The target was a stress-response A/B barrel domain-containing protein from Actinomycetota, possibly a single domain of it, with this sequence: MRRPVPGRAGPGRTLAGHSNEGKTMFRHVVLFTWAQEATEEQKAKIAEELRRLPGVISEIRAYTVGADAGVNPGNHQFAVVADFDDVDDYLVYRDHPAHQAVIAEHIKPVLASRAAAQFEV

Its binding site was a mostly helical surface that mixed small nonpolar side chains with charged ones. The binder was a nanobody of 119 residues, which began as: EVQLVESGGGLVQPGGSLTLSCAASGSTSGIDIMAWYRQAPGKKRELVAGITGGGTIFYMDSVKGRFTISRDNAKNSVYLQMNSLRAEDTAVYYCAAYEKRPRGWEEYWGQGTLVTVSS

Predicted complex (target, then binder):
Amino acid sequence: MRRPVPGRAGPGRTLAGHSNEGKTMFRHVVLFTWAQEATEEQKAKIAEELRRLPGVISEIRAYTVGADAGVNPGNHQFAVVADFDDVDDYLVYRDHPAHQAVIAEHIKPVLASRAAAQFEV
Amino acid sequence: EVQLVESGGGLVQPGGSLTLSCAASGSTSGIDIMAWYRQAPGKKRELVAGITGGGTIFYMDSVKGRFTISRDNAKNSVYLQMNSLRAEDTAVYYCAAYEKRPRGWEEYWGQGTLVTVSS
Repeated sequence: MRRPVPGRAGPGRTLAGHSNEGKTMFRHVVLFTWAQEATEEQKAKIAEELRRLPGVISEIRAYTVGADAGVNPGNHQFAVVADFDDVDDYLVYRDHPAHQAVIAEHIKPVLASRAAAQFEV
Repeated sequence: EVQLVESGGGLVQPGGSLTLSCAASGSTSGIDIMAWYRQAPGKKRELVAGITGGGTIFYMDSVKGRFTISRDNAKNSVYLQMNSLRAEDTAVYYCAAYEKRPRGWEEYWGQGTLVTVSS
């Protein structure tokens, strides 16, 4: 916590309760669109296997995956949002054998497109 | 419980080769992934290579084309053939194994074997 500001922090009387100026995280966002031949079983398996990763990769501070809600045309079909303490912890996740296995065995066979962004939050 | 024992480390000159071995014992039937990590003095431990029970293989970029991982499922063993060794490959090499559980993974580590690449 770098600088508490009453008008910018905390619920009830301040707005800064949801933003922690003294604590930054490294956020990795990846979006997938699946090949036309991907089955619902294959898509469900990807989500299941991704959700297992926090149980072995302690560097993951927050991990959310989900199918696109279908509100707007042109969206990618699936998202992963992962938070880490810093870029070095993200690199541990990137190179972890369990993560690499999910990519190689489940994602790559049915992947049509991928987009990603990484930033501090 | 799974125990991992590494062997094959030693002193080698640049350009040389070594083969590391790792044998798993104990309750090994659930081991899905086996991997090699290394840790050089003053550096973080890093993945070198991994292999699944189904034969899917991963390498870090700096070792691709020089190192080969292989696995003998009947012997519960994983091997790392290291060719064209460089000074930056000097590290303690650790074997790791990952057992898939219904809600996560179990992780096992060996005690390491030292590889020194020096003239």

All structures and binding outcomes described here came from computational prediction, and none was measured in an experiment. Residues are numbered sequentially along each chain.

In the starting model, binder residues I33, Y37, L47 and Y98 gathered around the target's P97. In CDR2, T52 and T56 formed hydrogen bonds to target E105, while F58 lay against target Q100 and A101. In CDR3, Y98 and W105 met target V56, K100 formed a salt bridge with target E49, and R101 and P102 made backbone hydrogen bonds to target R52. The binder's framework K44 paired with target D88. This design was the first baseline, and each variant was built on and compared with the baseline of its time.

Following G104->W in CDR3, the binder was predicted to hold the target less tightly. The glycine had only grazed target R52, and with tryptophan the complex could not be modelled with confidence. The loop may have needed a small or flexible residue here.

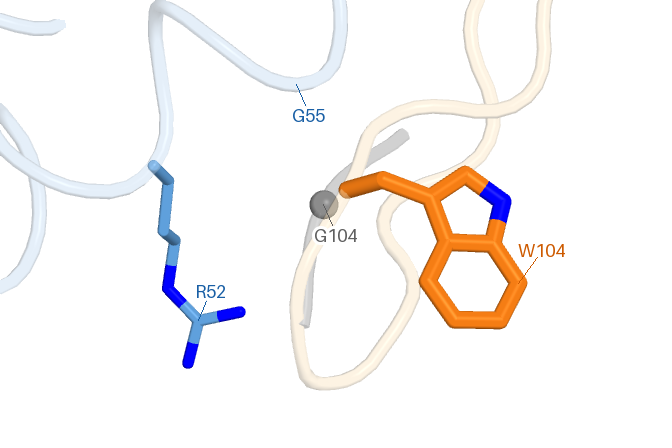
Close-up of G104->W laid onto the earlier design's pose, with the old residue in gray, the new side chain in orange and target R52 and G55 in blue. Each close-up shows one of several predicted models, with close polar atoms joined by dashes; the discussion ignores those that don't recur across predictions.

With F58->W made in CDR2, the binder was expected to bind worse. Phenylalanine had rested on target Q100 and A101, whereas the variant had no reliable placement. The larger indole ring was perhaps a poor fit against this helix.

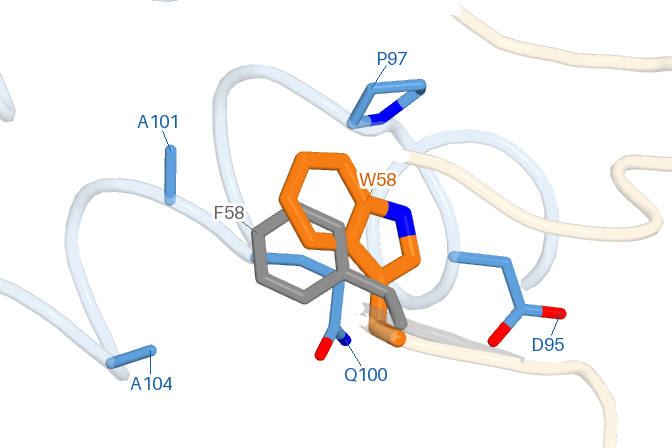
F58->W laid onto the earlier design's pose, with target D95, P97, Q100, A101 and A104.

When R103->W was put into CDR3, predicted affinity fell. The arginine had made only glancing contact with target R52, and the variant gave no trustworthy model of the complex, so the contacts did not explain the loss.

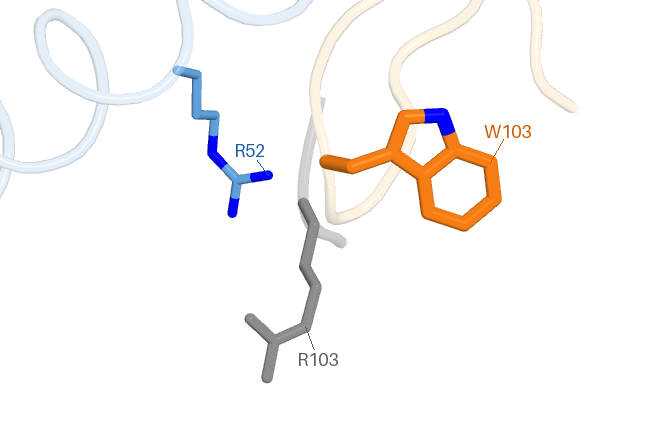
Close-up of R103->W beside target R52.

In predicted binding, the CDR3 variant R101->E was impaired. R101 had made a backbone hydrogen bond to target R52, and no dependable arrangement emerged with glutamate. Since glutamate has the same backbone, its side chain may have acted indirectly, by altering the loop's shape or charge.

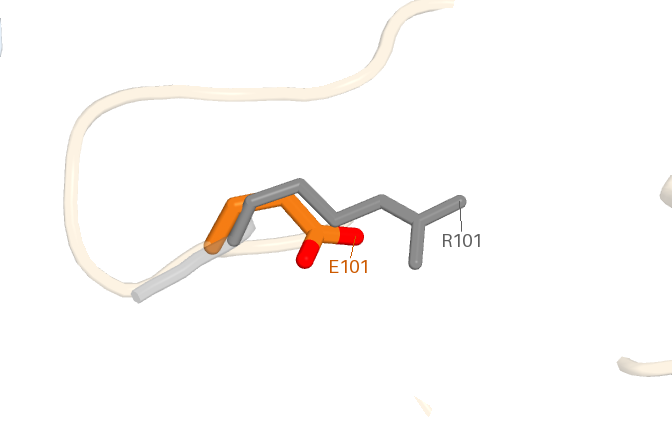
Close-up of R101->E, with no target residue near enough to draw.

The CDR1 variant S29->F was predicted to associate with the target more readily than the baseline. Neither serine nor phenylalanine kept a consistent contact with the target, so any effect was presumably indirect, perhaps through the conformation of CDR1. The replacement was carried forward into a new baseline.

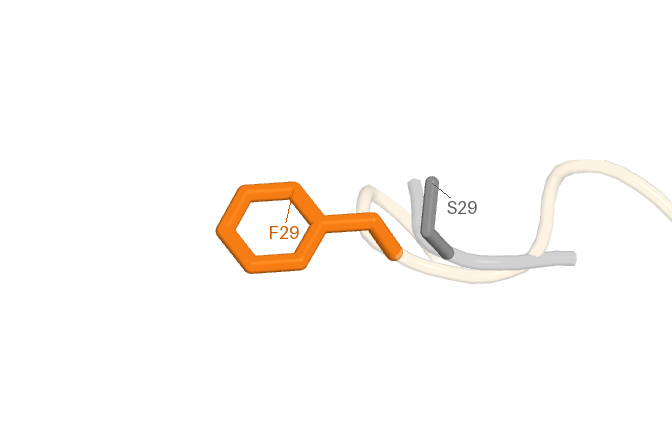
Close-up of S29->F, with no target residue within drawing range.

In the presence of W105->Y in CDR3, modelled binding appeared greatly enhanced. Tryptophan had lain against target V56 and A98, and tyrosine kept those contacts while also meeting target R52. Its smaller ring and polar hydroxyl may have suited this border between nonpolar and charged surface. The gain came even though binder T56 lost its hydrogen bond to target E105 and binder K100 came near the like charge of target R52. This variant, carrying F29 and Y105, became the baseline.

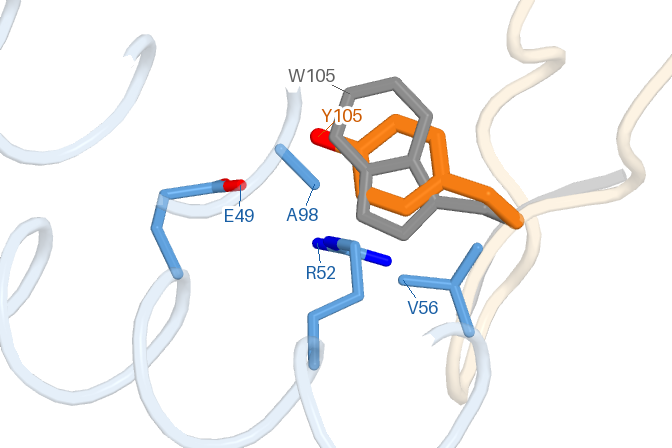
Close-up of W105->Y with target E49, R52, V56 and A98.

Following Y105->D, the binder was predicted to bind far less tightly. The tyrosine had covered target R52, V56 and A98, but with aspartate the binder could not be placed reliably. A short, charged side chain probably could not stand in for a ring on the nonpolar part of this patch.

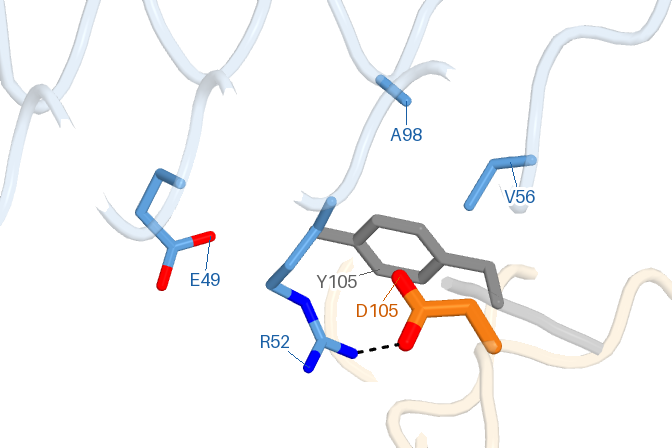
Close-up of Y105->D with target E49, R52, V56 and A98.

With Y105->Q made, the binder was expected to bind worse. Glutamine still reached target V56 but gave up R52 and A98. Elsewhere, binder I33 parted from target A98, binder A35 from target P97, and binder Y98 from target V56. Polarity without a ring seemed insufficient to seat this part of the interface.

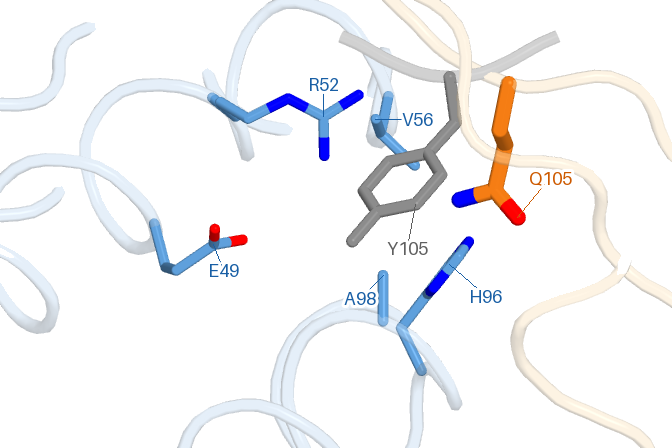
Close-up of Y105->Q with target E49, R52, V56, H96 and A98.

When F58->Y was put into the binder, predicted affinity fell sharply. In the baseline, phenylalanine touched target P97, Q100 and A101. Tyrosine retained only Q100, and binder T56 lost contact with target A104. The added hydroxyl may have crowded a close fit or been costly to bury.

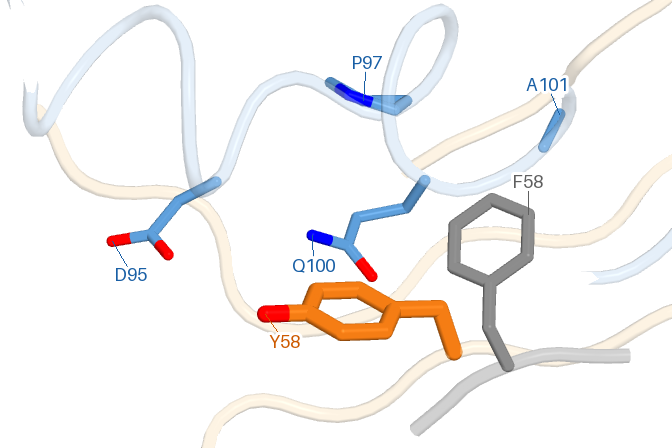
Close-up of F58->Y with target D95, P97, Q100 and A101.

In computed binding, the R101->F variant was severely impaired. The backbone hydrogen bond to target R52 survived, and binder K44 regained its salt bridge with target D88, so the contacts did not account for the result. Together with the glutamate variant, it suggested that arginine's side chain mattered, possibly for its positive charge.

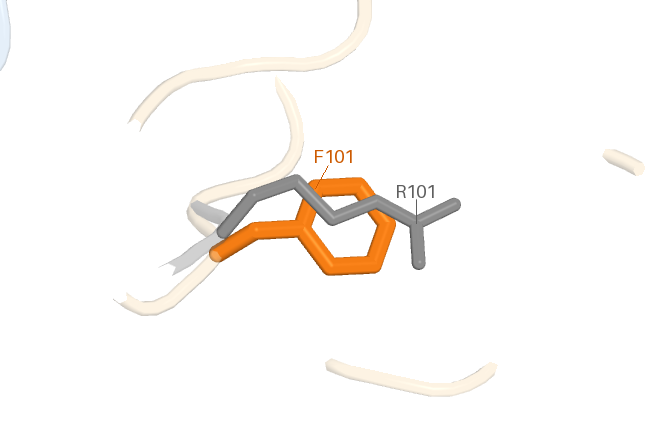
Close-up of R101->F, with no target residue near enough to draw.

The Y105->F variant was predicted to associate less readily than the baseline. Phenylalanine met target R52, V56 and A98 just as tyrosine had, while binder D32 came close to the like charge of target E105. Because the replacement removed only the hydroxyl, that group appeared to contribute, although no hydrogen bond from it to the target had been seen.

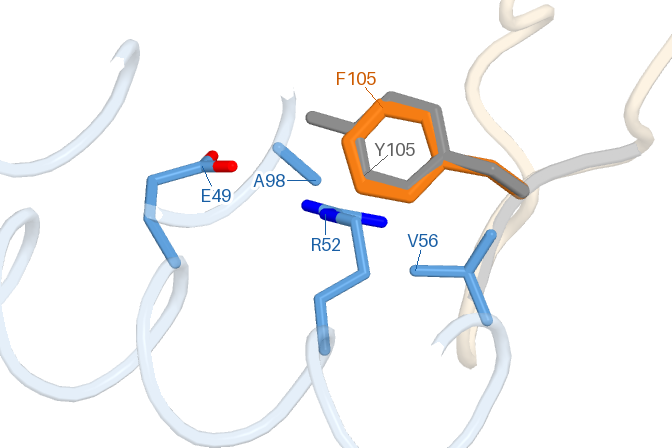
Close-up of Y105->F with target E49, R52, V56 and A98.

In the presence of I33->W in CDR1, modelled binding appeared greatly diminished. Isoleucine had nestled against target P97, A98 and A101, and the variant yielded no convincing complex. Such small target side chains allow a close approach, which probably left little room for tryptophan.

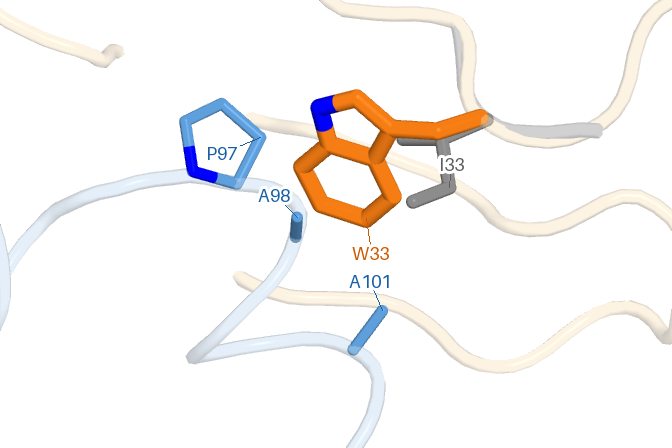
I33->W laid onto the earlier design's pose, with target P97, A98 and A101.

Following T56->H in CDR2, the binder was predicted to bind less tightly. Histidine lay against target A104 and E105 as threonine had, so the contacts offered no clear cause. A compact side chain may simply have fitted better.

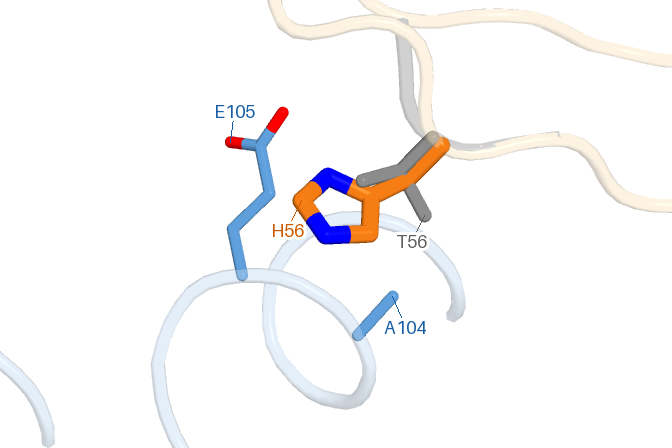
T56->H with target A104 and E105, the old binder laid onto the new pose.

With F58->L made, the binder was expected to bind much worse. Leucine kept target P97 and Q100 but no longer reached A101. Binder T56 recovered its hydrogen bond to target E105 yet left target A104, while binder I33 and A35 lost target A101 and P97, respectively. Nonpolar character alone was apparently not enough, and the flat phenyl ring may have helped position its neighbors.

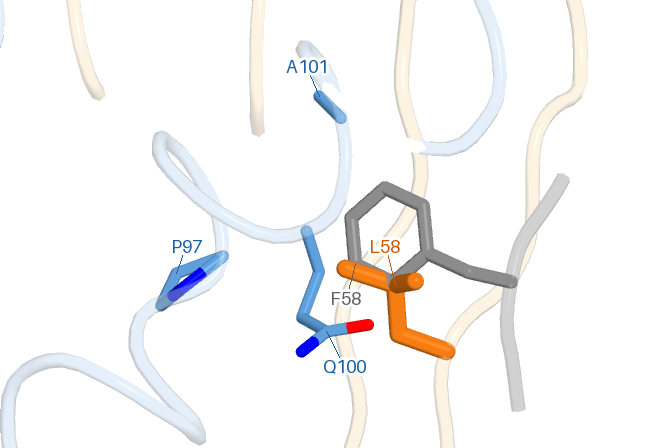
Close-up of F58->L with target P97, Q100 and A101.

When G104->K was put into the binder, predicted affinity fell. Glycine had brushed target R52 and G55, and lysine brushed only R52. As with tryptophan, adding a side chain may have restricted a backbone shape that glycine adopts easily.

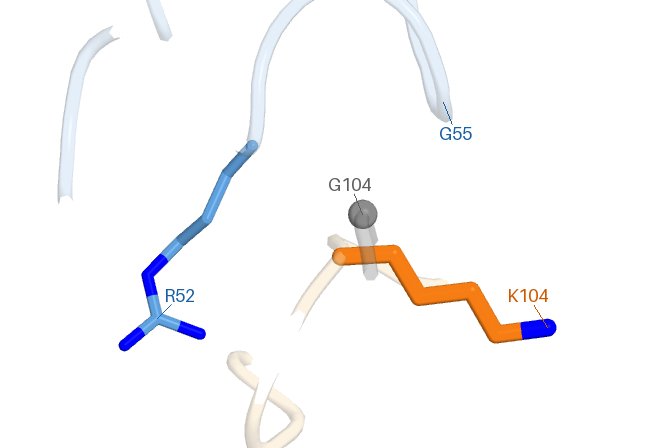
Close-up of G104->K with target R52 and G55.

In predicted binding, the T56->W variant was strongly impaired. Tryptophan preserved threonine's contacts with target A104 and E105, but binder A35 came away from target P97. The loss exceeded that with histidine, consistent with added bulk here disturbing how the binder sat.

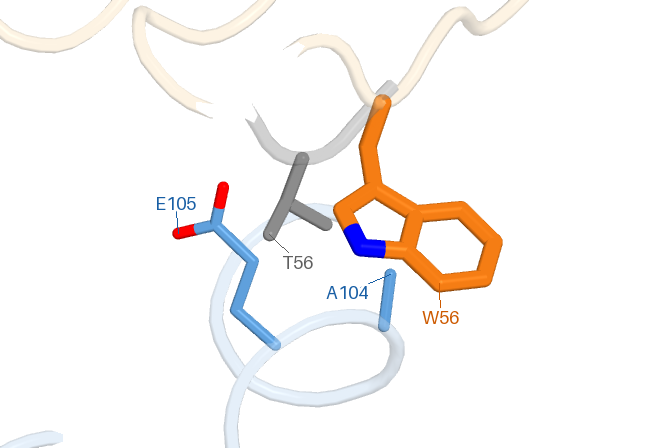
Close-up of T56->W with target A104 and E105.

The R103->S variant was predicted to associate less readily than the baseline. Arginine had skimmed target R52 and G55, and serine skimmed only R52. Binder T56 regained its hydrogen bond to target E105 but lost target A104, and binder A35 and F58 both left target P97. A peripheral loop residue thus seemed able to influence packing across the interface.

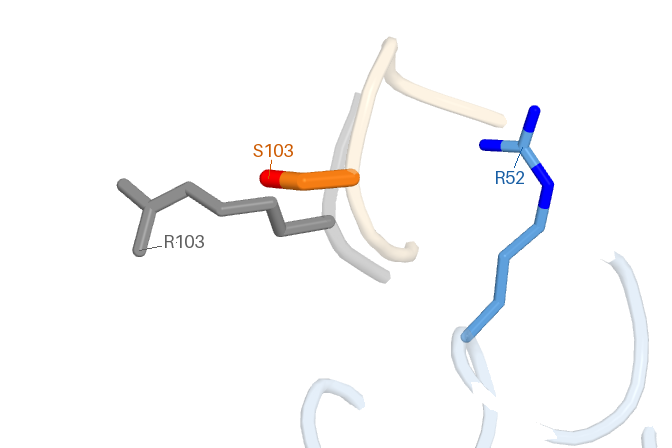
Close-up of R103->S beside target R52.

In the presence of I33->M, modelled binding appeared much diminished. Isoleucine's fit against target P97, A98 and A101 gave way to a complex too uncertain to interpret. Methionine is similarly nonpolar and close in size, so isoleucine's compact, branched shape was probably what both it and tryptophan lacked.

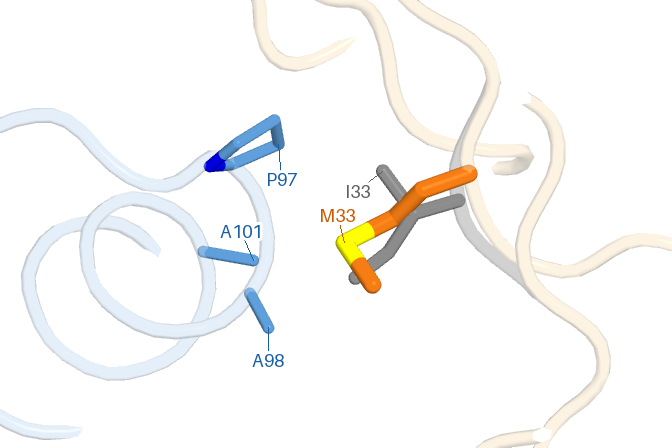
Close-up of I33->M with target P97, A98 and A101.

The best design overall carried S29->F and W105->Y. It was predicted to bind far better than the starting design, although its modelled interface was only moderately confident. Its sequence was: EVQLVESGGGLVQPGGSLTLSCAASGSTFGIDIMAWYRQAPGKKRELVAGITGGGTIFYMDSVKGRFTISRDNAKNSVYLQMNSLRAEDTAVYYCAAYEKRPRGYEEYWGQGTLVTVSS

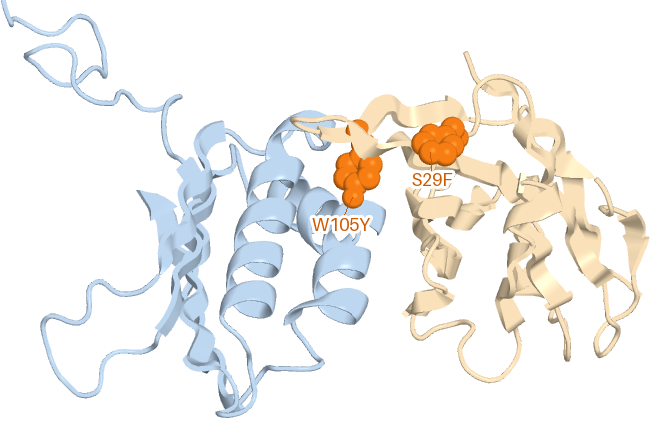
The whole final complex, with the target in pale blue, the binder in pale orange and the changed side chains, F29 and Y105, as orange spheres.

Taken together, the predictions favored a binder that enclosed target P97 with I33, A35, Y37, L47, F58 and Y98. Along that helix, they preferred branched isoleucine at binder position 33, an unsubstituted phenyl ring at 58, and compact threonine at 56, facing target A104 and E105. Against target R52, V56 and A98, they favored tyrosine at binder position 105, where both ring and hydroxyl seemed to count. The rest of CDR3 supplied the K100 salt bridge to target E49 and the backbone hydrogen bonds of R101 and P102 to target R52. Phenylalanine at binder position 29 was favored for reasons the contacts did not reveal.

The predictions disfavored extra bulk at binder positions 33, 56 and 58, nonpolar substitutes of a different shape at 33 and 58, and loss of the ring at 105. They also favored retaining binder R101, R103 and G104, where every replacement tried lowered predicted binding despite little direct side-chain contact with the target.